Target, a eukaryotic cyclin-dependent kinases regulatory subunit: MSVKDIYYSDKYYDDEYEYRHVVLPKDIAKLVPKTHLMTENEWRAIGVQQSRGWVHYMVHQPEPHILLFRRPITKT

Starting design, a 90-residue minibinder: EKLSKTIEVDAKGKSFNEVAKEIIKALKEIKSKVKKEEVKDALQRFIGLINFYVELGVDLNSNLKMFSKYLSAILKRVGKDKYIVTLKEN

Backbone model:
């Protein structure tokens, strides 16, 4: 398993969400479903490890091995 | 309603970050007026995609026309209404 090769971007923001993208190596990318955006259980099952609340919100069609995540900004 | 909604942004002399801010502003205006939550969410997902491209440092000089077509196709597919994004150099 190539889980050590998963790349996690730094976070970036707009006024409502924080964002992160995750770049999968080819062997893991084959496990990404083509029919739906993944639930938290699903992306954890393929090896992505990040805190709770990240939502797989969009498929980047030209490079589907790049997972796009967002979660609401919590202001404190 | 039966007419296309168009987002036109003058790209001349601007970085992609500057163009992206204008596109996002226009999308948020549309989002504030849309009643269907599915469409609101689709517009916000597209804003997220623009933020992703800003993070990547997209180069407008080489790809302006292709990038404009790509954004318009995505927005049309998810928005149910016909939206066209045009990046222009005057």
């Amino acid at each position: 398993m190539s889980v050590k090769d998963i790349y996690y971007s730094d976070k970036y923001y707009d006024d409502e969400y924080e964002y992160r993208h995750v770049v999968l190596p080819k062997d893991i990318a084959k496990l990404v479903p083509k029919t739906h955006l993944m639930t938290e259980n699903e992306w954890r099952a393929i090896g992505v490890q990040q805190s709770r609340g990240w939502v797989h919100y969009m498929v980047h069609q030209p490079e589907p091995h790049i997972l796009l995540f967002r979660r609401p900004i919590t202001k404190t | 309603e039966k007419l296309s909604k168009t987002i036109e942004v003058d790209a001349k002399g601007k970085s992609f970050n500057e163009v992206a801010k204008e596109i996002i502003k226009a999308l948020k205006e549309i989002k504030s007026k849309v009643k269907k939550e599915e469409v609101k969410d689709a517009l916000q997902r597209f804003i997220g995609l623009i933020n992703f491209y800003v993070e990547l440092g997209v180069d407008l000089n080489s790809n302006l026309k292709m990038f404009s077509k790509y954004l318009s196709a995505i927005l049309k597919r998810v928005g149910k209404d016909k939206y066209i994004v045009t990046l222009k150099e005057n």

The site spans the target's strands, which present Y17, Y19, H21, I66, L68 and R70, and the surrounding loops. These carry Y12, Y57, M58 and H60, along with acidic D10, D14, D15, E16 and E63. The binder lays helix 2 across the site, while K28 and K31 of its helix 1 form salt bridges with target D15 and E16. All structures here are computer models, and all binding effects are predicted from them, not measured.

Each variant is made from, and compared with, the best design so far, called the working design.

Problem: What do E1G, at the binder's N-terminus, and F16P, in helix 1, do to the starting design?

Solution: Predicted binding is improved, and this variant becomes the working design. Neither position keeps steady contact with the target before or after, but binder L49 now rests against target H60. The benefit may be indirect, through the seating of the helices, and cannot be assigned to either replacement.

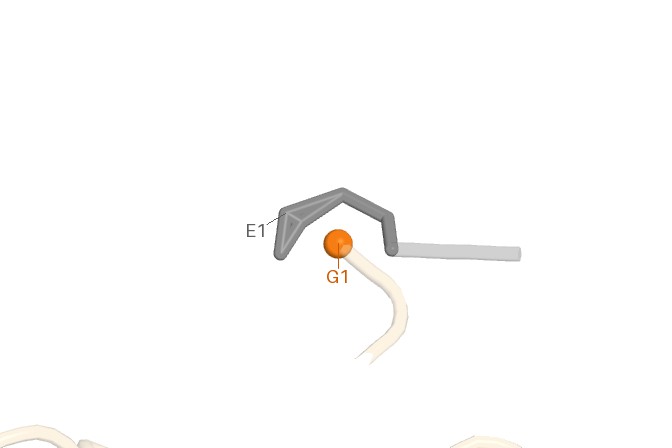
E1G is overlaid on the new pose, old side chain gray and new orange, with no target residue (blue in close-ups) near enough to draw. Throughout, dashed lines are the polar contacts of just the one model drawn; some don't hold up in repeat predictions, and the text doesn't count them.

Problem: How does a variant with the loop replacements G1E and K12E, plus D41E in helix 2, fare?

Solution: It comes out far behind in the prediction. Binder E41 preserves the salt bridge to target R70, and positions 1 and 12 still have no steady partner. Elsewhere, binder Q44 loses its hydrogen bond to target D14. That loss, or extra negative charge facing an acidic site, may contribute.

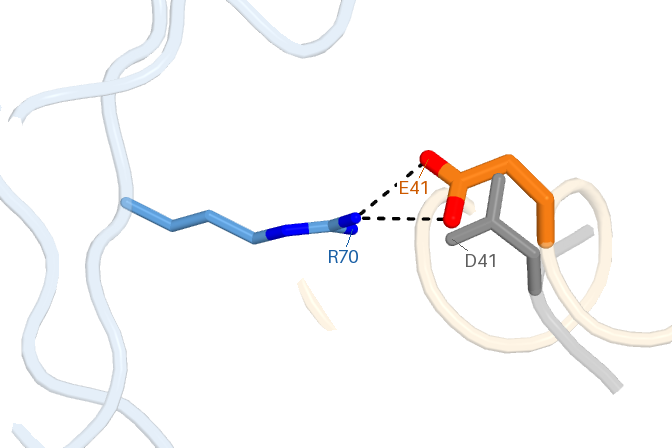
D41E is shown beside target R70.

Problem: What if D41E is paired with N51P, also in helix 2?

Solution: Predicted binding is greatly reduced, and the variant cannot be placed reliably on the target. In the working design, D41 pairs with target R70, while N51 lies against target Y12 and hydrogen-bonds to D14. Proline lacks the backbone NH that a helix relies on, so it plausibly distorts the main binding helix.

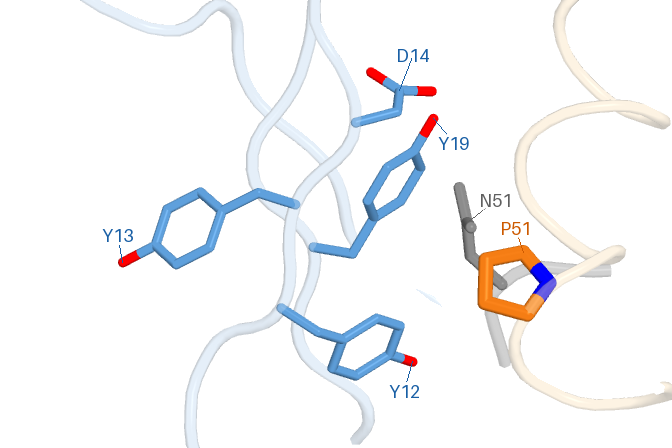
N51P is overlaid on the earlier pose with target Y12, Y13, D14 and Y19.

Problem: What follows from Q44M and F52H, both in helix 2?

Solution: The pair is expected to hurt binding badly, and no dependable bound structure emerges. Binder Q44 hydrogen-bonds to target D14 and Y19, a role methionine cannot fill. Binder F52 nestles against target H21, H60, I66 and L68, a partly greasy patch that probably suits the smaller, more polar histidine less well.

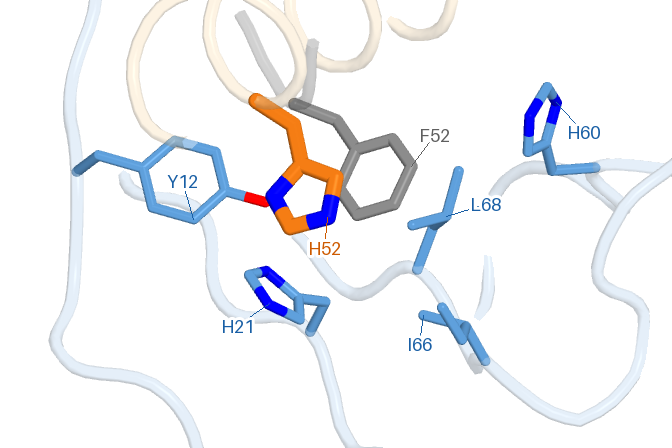
F52H is overlaid on the earlier pose among target Y12, H21, H60, I66 and L68.

Problem: How does helix 2 respond to D41E, Y53K and E55L?

Solution: This variant is predicted to bind far worse, and its placement is uncertain. Beforehand, binder D41 pairs with target R70, binder E55 leans on target Y12, and binder Y53 both touches and hydrogen-bonds to target H60. Trading that tyrosine ring for a flexible lysine is one possible cause.

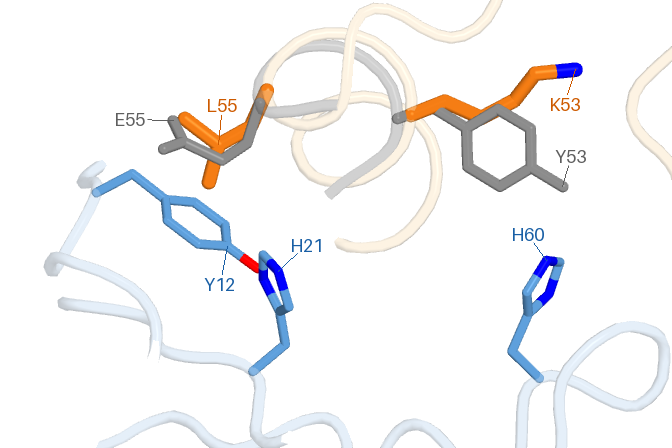
E55L and Y53K appear on the earlier pose with target Y12, H21 and H60.

Problem: What is the effect of F52W with E55I?

Solution: Predicted binding is reduced. Binder W52 retains the phenylalanine's partners, reaches target Y12 and adds a hydrogen bond to target H21. Binder I55 touches Y12 just as the glutamate does. However, binder N51 loses its hydrogen bond to target D14. The bulkier ring may nudge the helix, though the contacts do not settle the cause. More contacts need not mean better predicted binding.

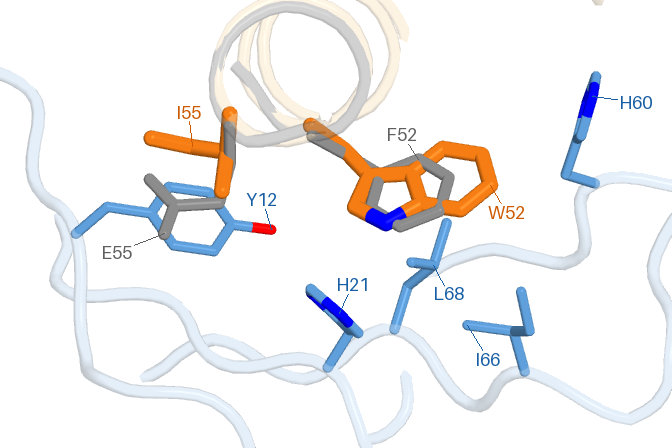
F52W and E55I are shown with target Y12, H21, H60, I66 and L68.

Problem: Where do Q44N, F52H and E55S leave the design?

Solution: Far behind in the prediction, with no trustworthy arrangement of the two proteins. All three side chains shrink. Asparagine keeps the amide but may fall short of target D14 and Y19, histidine offers target I66 and L68 less nonpolar surface, and serine has little to lay against target Y12.

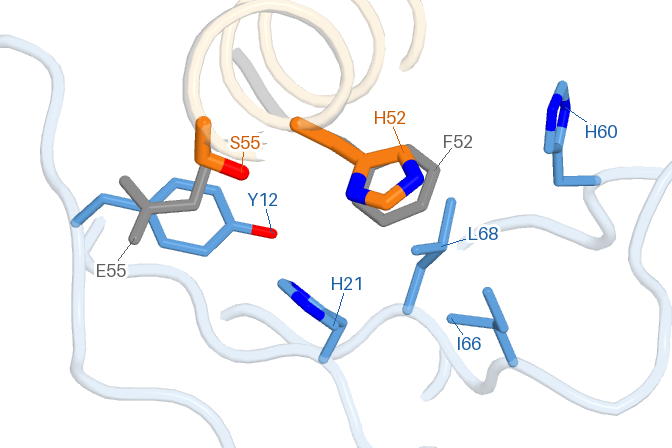
F52H and E55S appear on the earlier pose with target Y12, H21, H60, I66 and L68.

Problem: What happens with F52L and L56I, a turn apart on helix 2?

Solution: They are expected to reduce affinity sharply, and the binding geometry is unresolved. Binder L56 only grazes target H21, whereas F52 is well surrounded by target side chains. This suggests that a flat aromatic ring matters beyond mere greasiness, although isoleucine could share the blame.

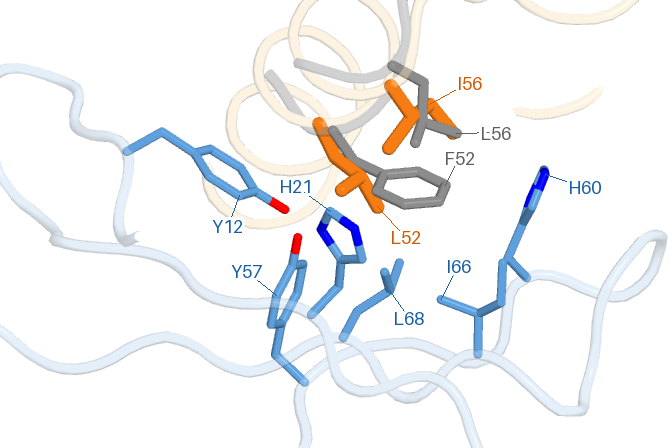
F52L and L56I are overlaid on the earlier pose near target H21, H60, I66 and L68.

Problem: How do R45V, in helix 2, and Y70Q, in a loop, compare with the working design?

Solution: Predicted binding falls steeply, leaving no reliable model of the new contacts. Binder R45 lies along target Y57, and binder Y70 just brushes target V59. Valine is much shorter than arginine and less suited to helices, either of which might matter.

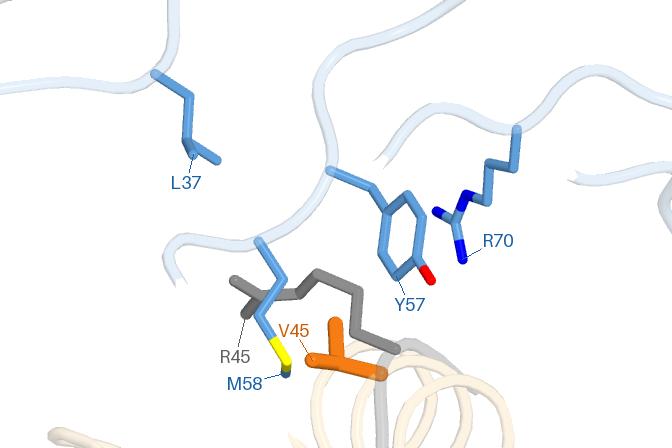
R45V appears on the earlier pose with target L37, Y57, M58 and R70.

Problem: What about K31R, in helix 1, together with Y70L?

Solution: The variant is predicted to bind much worse and finds no convincing position on the target. Arginine could in principle keep binder K31's salt bridge to target E16, and binder Y70 hardly meets target V59, so the old contacts do not explain this result.

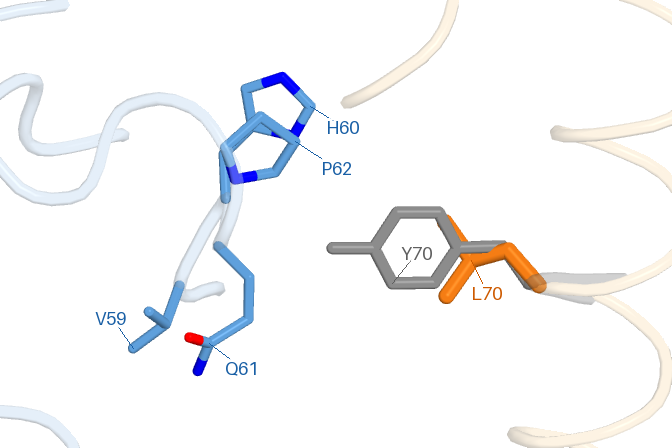
Y70L is overlaid on the earlier pose near target V59, H60, Q61 and P62.

Problem: What comes of E55P, in helix 2, with the loop replacement S62F?

Solution: Expected affinity drops greatly, and the bound arrangement is in doubt. Binder E55 rests on target Y12, while binder S62 has no lasting contact. Proline may disrupt this end of the helix, or the bulky phenylalanine may disturb the binder's loop.

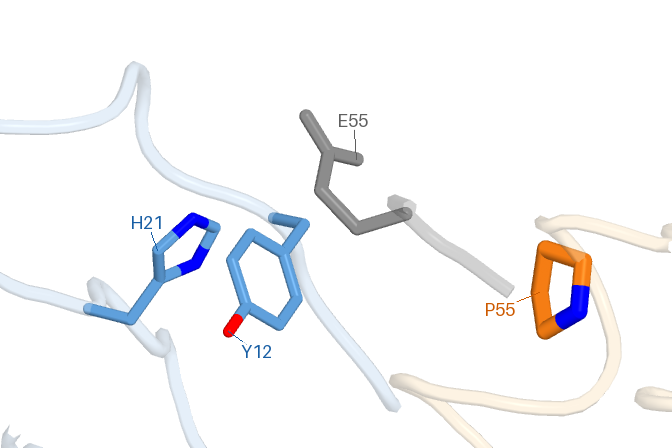
E55P appears on the earlier pose beside target Y12 and H21.

Problem: How does a variant with N51L, in helix 2, and K76R, in strand 3, fare?

Solution: It comes out ahead in the prediction and becomes the working design. Binder L51 gives up the asparagine's hydrogen bond to target D14 and instead fits against target Y12, D14 and Y19. Leucine favors helices, and its nonpolar surface suits tyrosine rings. Binder position 76 has no steady contact either way, so N51L is the likelier contributor, though it is not tested alone.

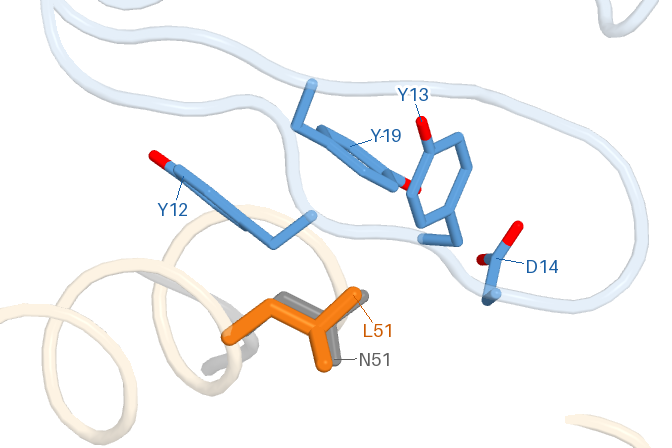
N51L is shown with target Y12, Y13, D14 and Y19.

Problem: What do R45W and L49I, in the middle of helix 2, bring?

Solution: They are expected to hurt binding severely, with no credible docking. Binder R45 lies against target Y57 and hydrogen-bonds to its backbone, while binder L49 covers target M58 and H60. Tryptophan removes a positive charge close to target R70, but its rigid ring may miss that hydrogen bond. Isoleucine's different branching may also spoil the fit.

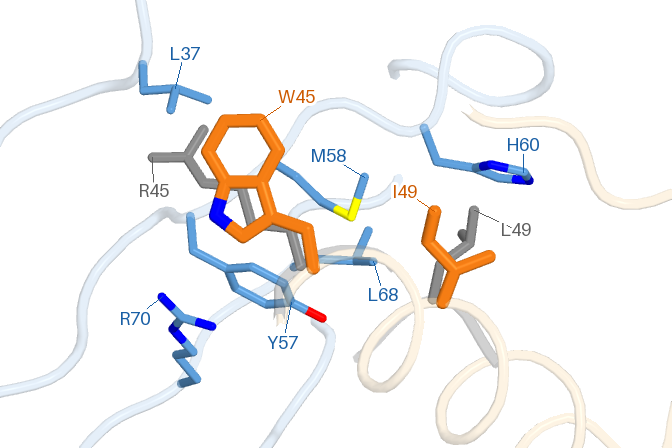
R45W and L49I are shown near target Y57, M58, H60 and R70.

Problem: What results from combining R45E, F52A and E55G?

Solution: Predicted binding is far weaker, and the new contacts cannot be read with confidence. Glutamate might attract target R70, but cannot donate arginine's hydrogen bond to the backbone of target Y57. Alanine removes the ring covering target H21, I66 and L68, and glycine leaves no side chain for target Y12. These losses probably swamp any benefit from charge.

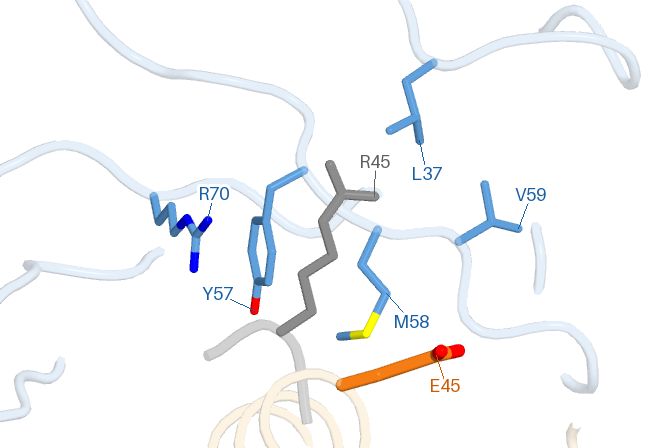
R45E is shown with target L37, Y57, M58, V59 and R70.

Problem: What if D41E and E55K are joined by V58R, in the loop after helix 2?

Solution: The trio is expected to enhance affinity, and all three enter the working design. Binder R58 forms a salt bridge with target E63, where valine has no steady partner. Binder K55 keeps the contact with target Y12 and also reaches D10. Binder E41 maintains the bridge to target R70, and binder R45 gains contact with target M58.

Positive charge plausibly suits these acidic loops, although no single replacement can take the credit. The presence of D41E here suggests that it is not enough by itself to explain the earlier setbacks.

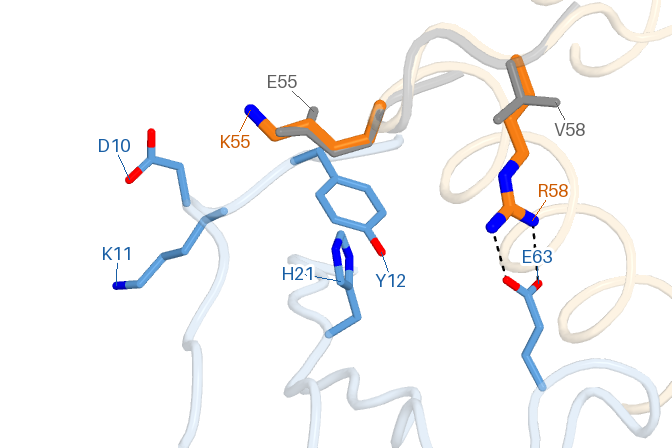
E55K and V58R are shown with target D10, K11, Y12, H21 and E63.

Problem: How does helix 2 respond to R45E with G48M?

Solution: This variant is predicted to bind far worse, without a well-defined complex. Glutamate cannot reproduce binder R45's hydrogen bond to the backbone of target Y57, and has less length to lay along Y57 and M58. Binder G48 lightly touches target Y19 and Y57, so there may be no room for methionine.

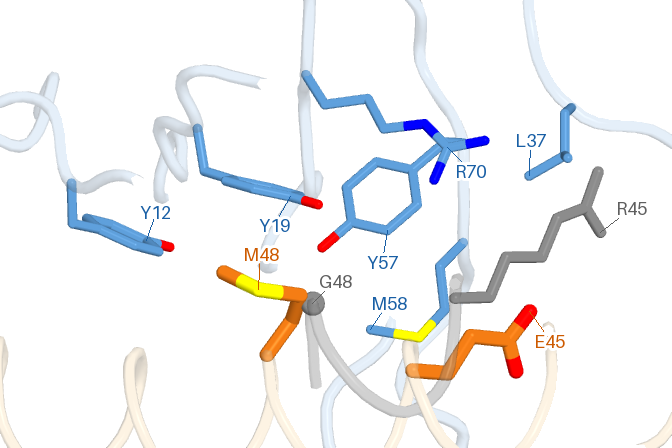
R45E and G48M are shown near target Y19, Y57, M58 and R70.

Problem: What is the effect of Q44M, L51V and Y53T?

Solution: Predicted binding is greatly reduced. Binder M44 still touches target Y17 and gains a backbone hydrogen bond to R70, but the glutamine's bonds to target D14 and Y19 vanish. Binder V51 keeps target Y12 and Y19 but loses D14, and binder T53 no longer holds target H60. The contacts of binder R45 with target M58 and binder K55 with target D10 also disappear. The damage is probably spread along the helix.

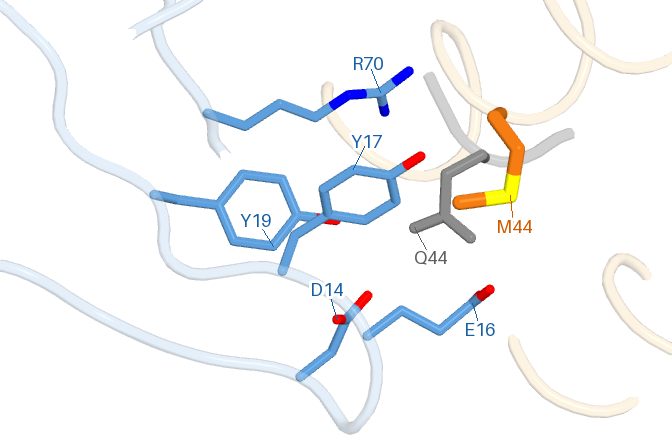
Q44M is shown with target D14, E16, Y17, Y19 and R70.

The best design overall carries E1G, F16P, D41E, N51L, E55K, V58R and K76R. It is predicted to bind far better than the start, and its interface is modelled with confidence.

Final design: GKLSKTIEVDAKGKSPNEVAKEIIKALKEIKSKVKKEEVKEALQRFIGLILFYVKLGRDLNSNLKMFSKYLSAILRRVGKDKYIVTLKEN

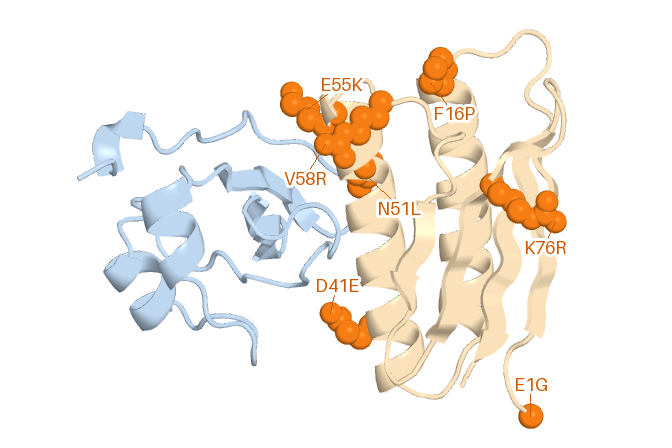
The whole final complex has the target in pale blue and the binder in pale orange, with side chains that differ from the start as orange spheres.

For this target, the predictions favor an unbroken helix with a nonpolar center. On the binder, that means phenylalanine at 52 against target H21, I66 and L68, leucine at 51 against target Y12 and Y19, and leucine at 49 against target M58 and H60. Around these, they favor hydrogen bonds from binder Q44 to target D14 and Y19, from binder R45 to the backbone of target Y57, and from binder Y53 to target H60.

At the rim, they favor complementary charge: binder K28 and K31 toward the target's D14 to E16 stretch, K55 toward target D10, R58 toward target E63, and an acid at 41 toward target R70. Since every variant combines replacements, these preferences remain inferences. The predictions argue against proline at binder positions 51 or 55, bulk at 48, and exchanging Q44, R45, F52, Y53 or, for unclear reasons, Y70.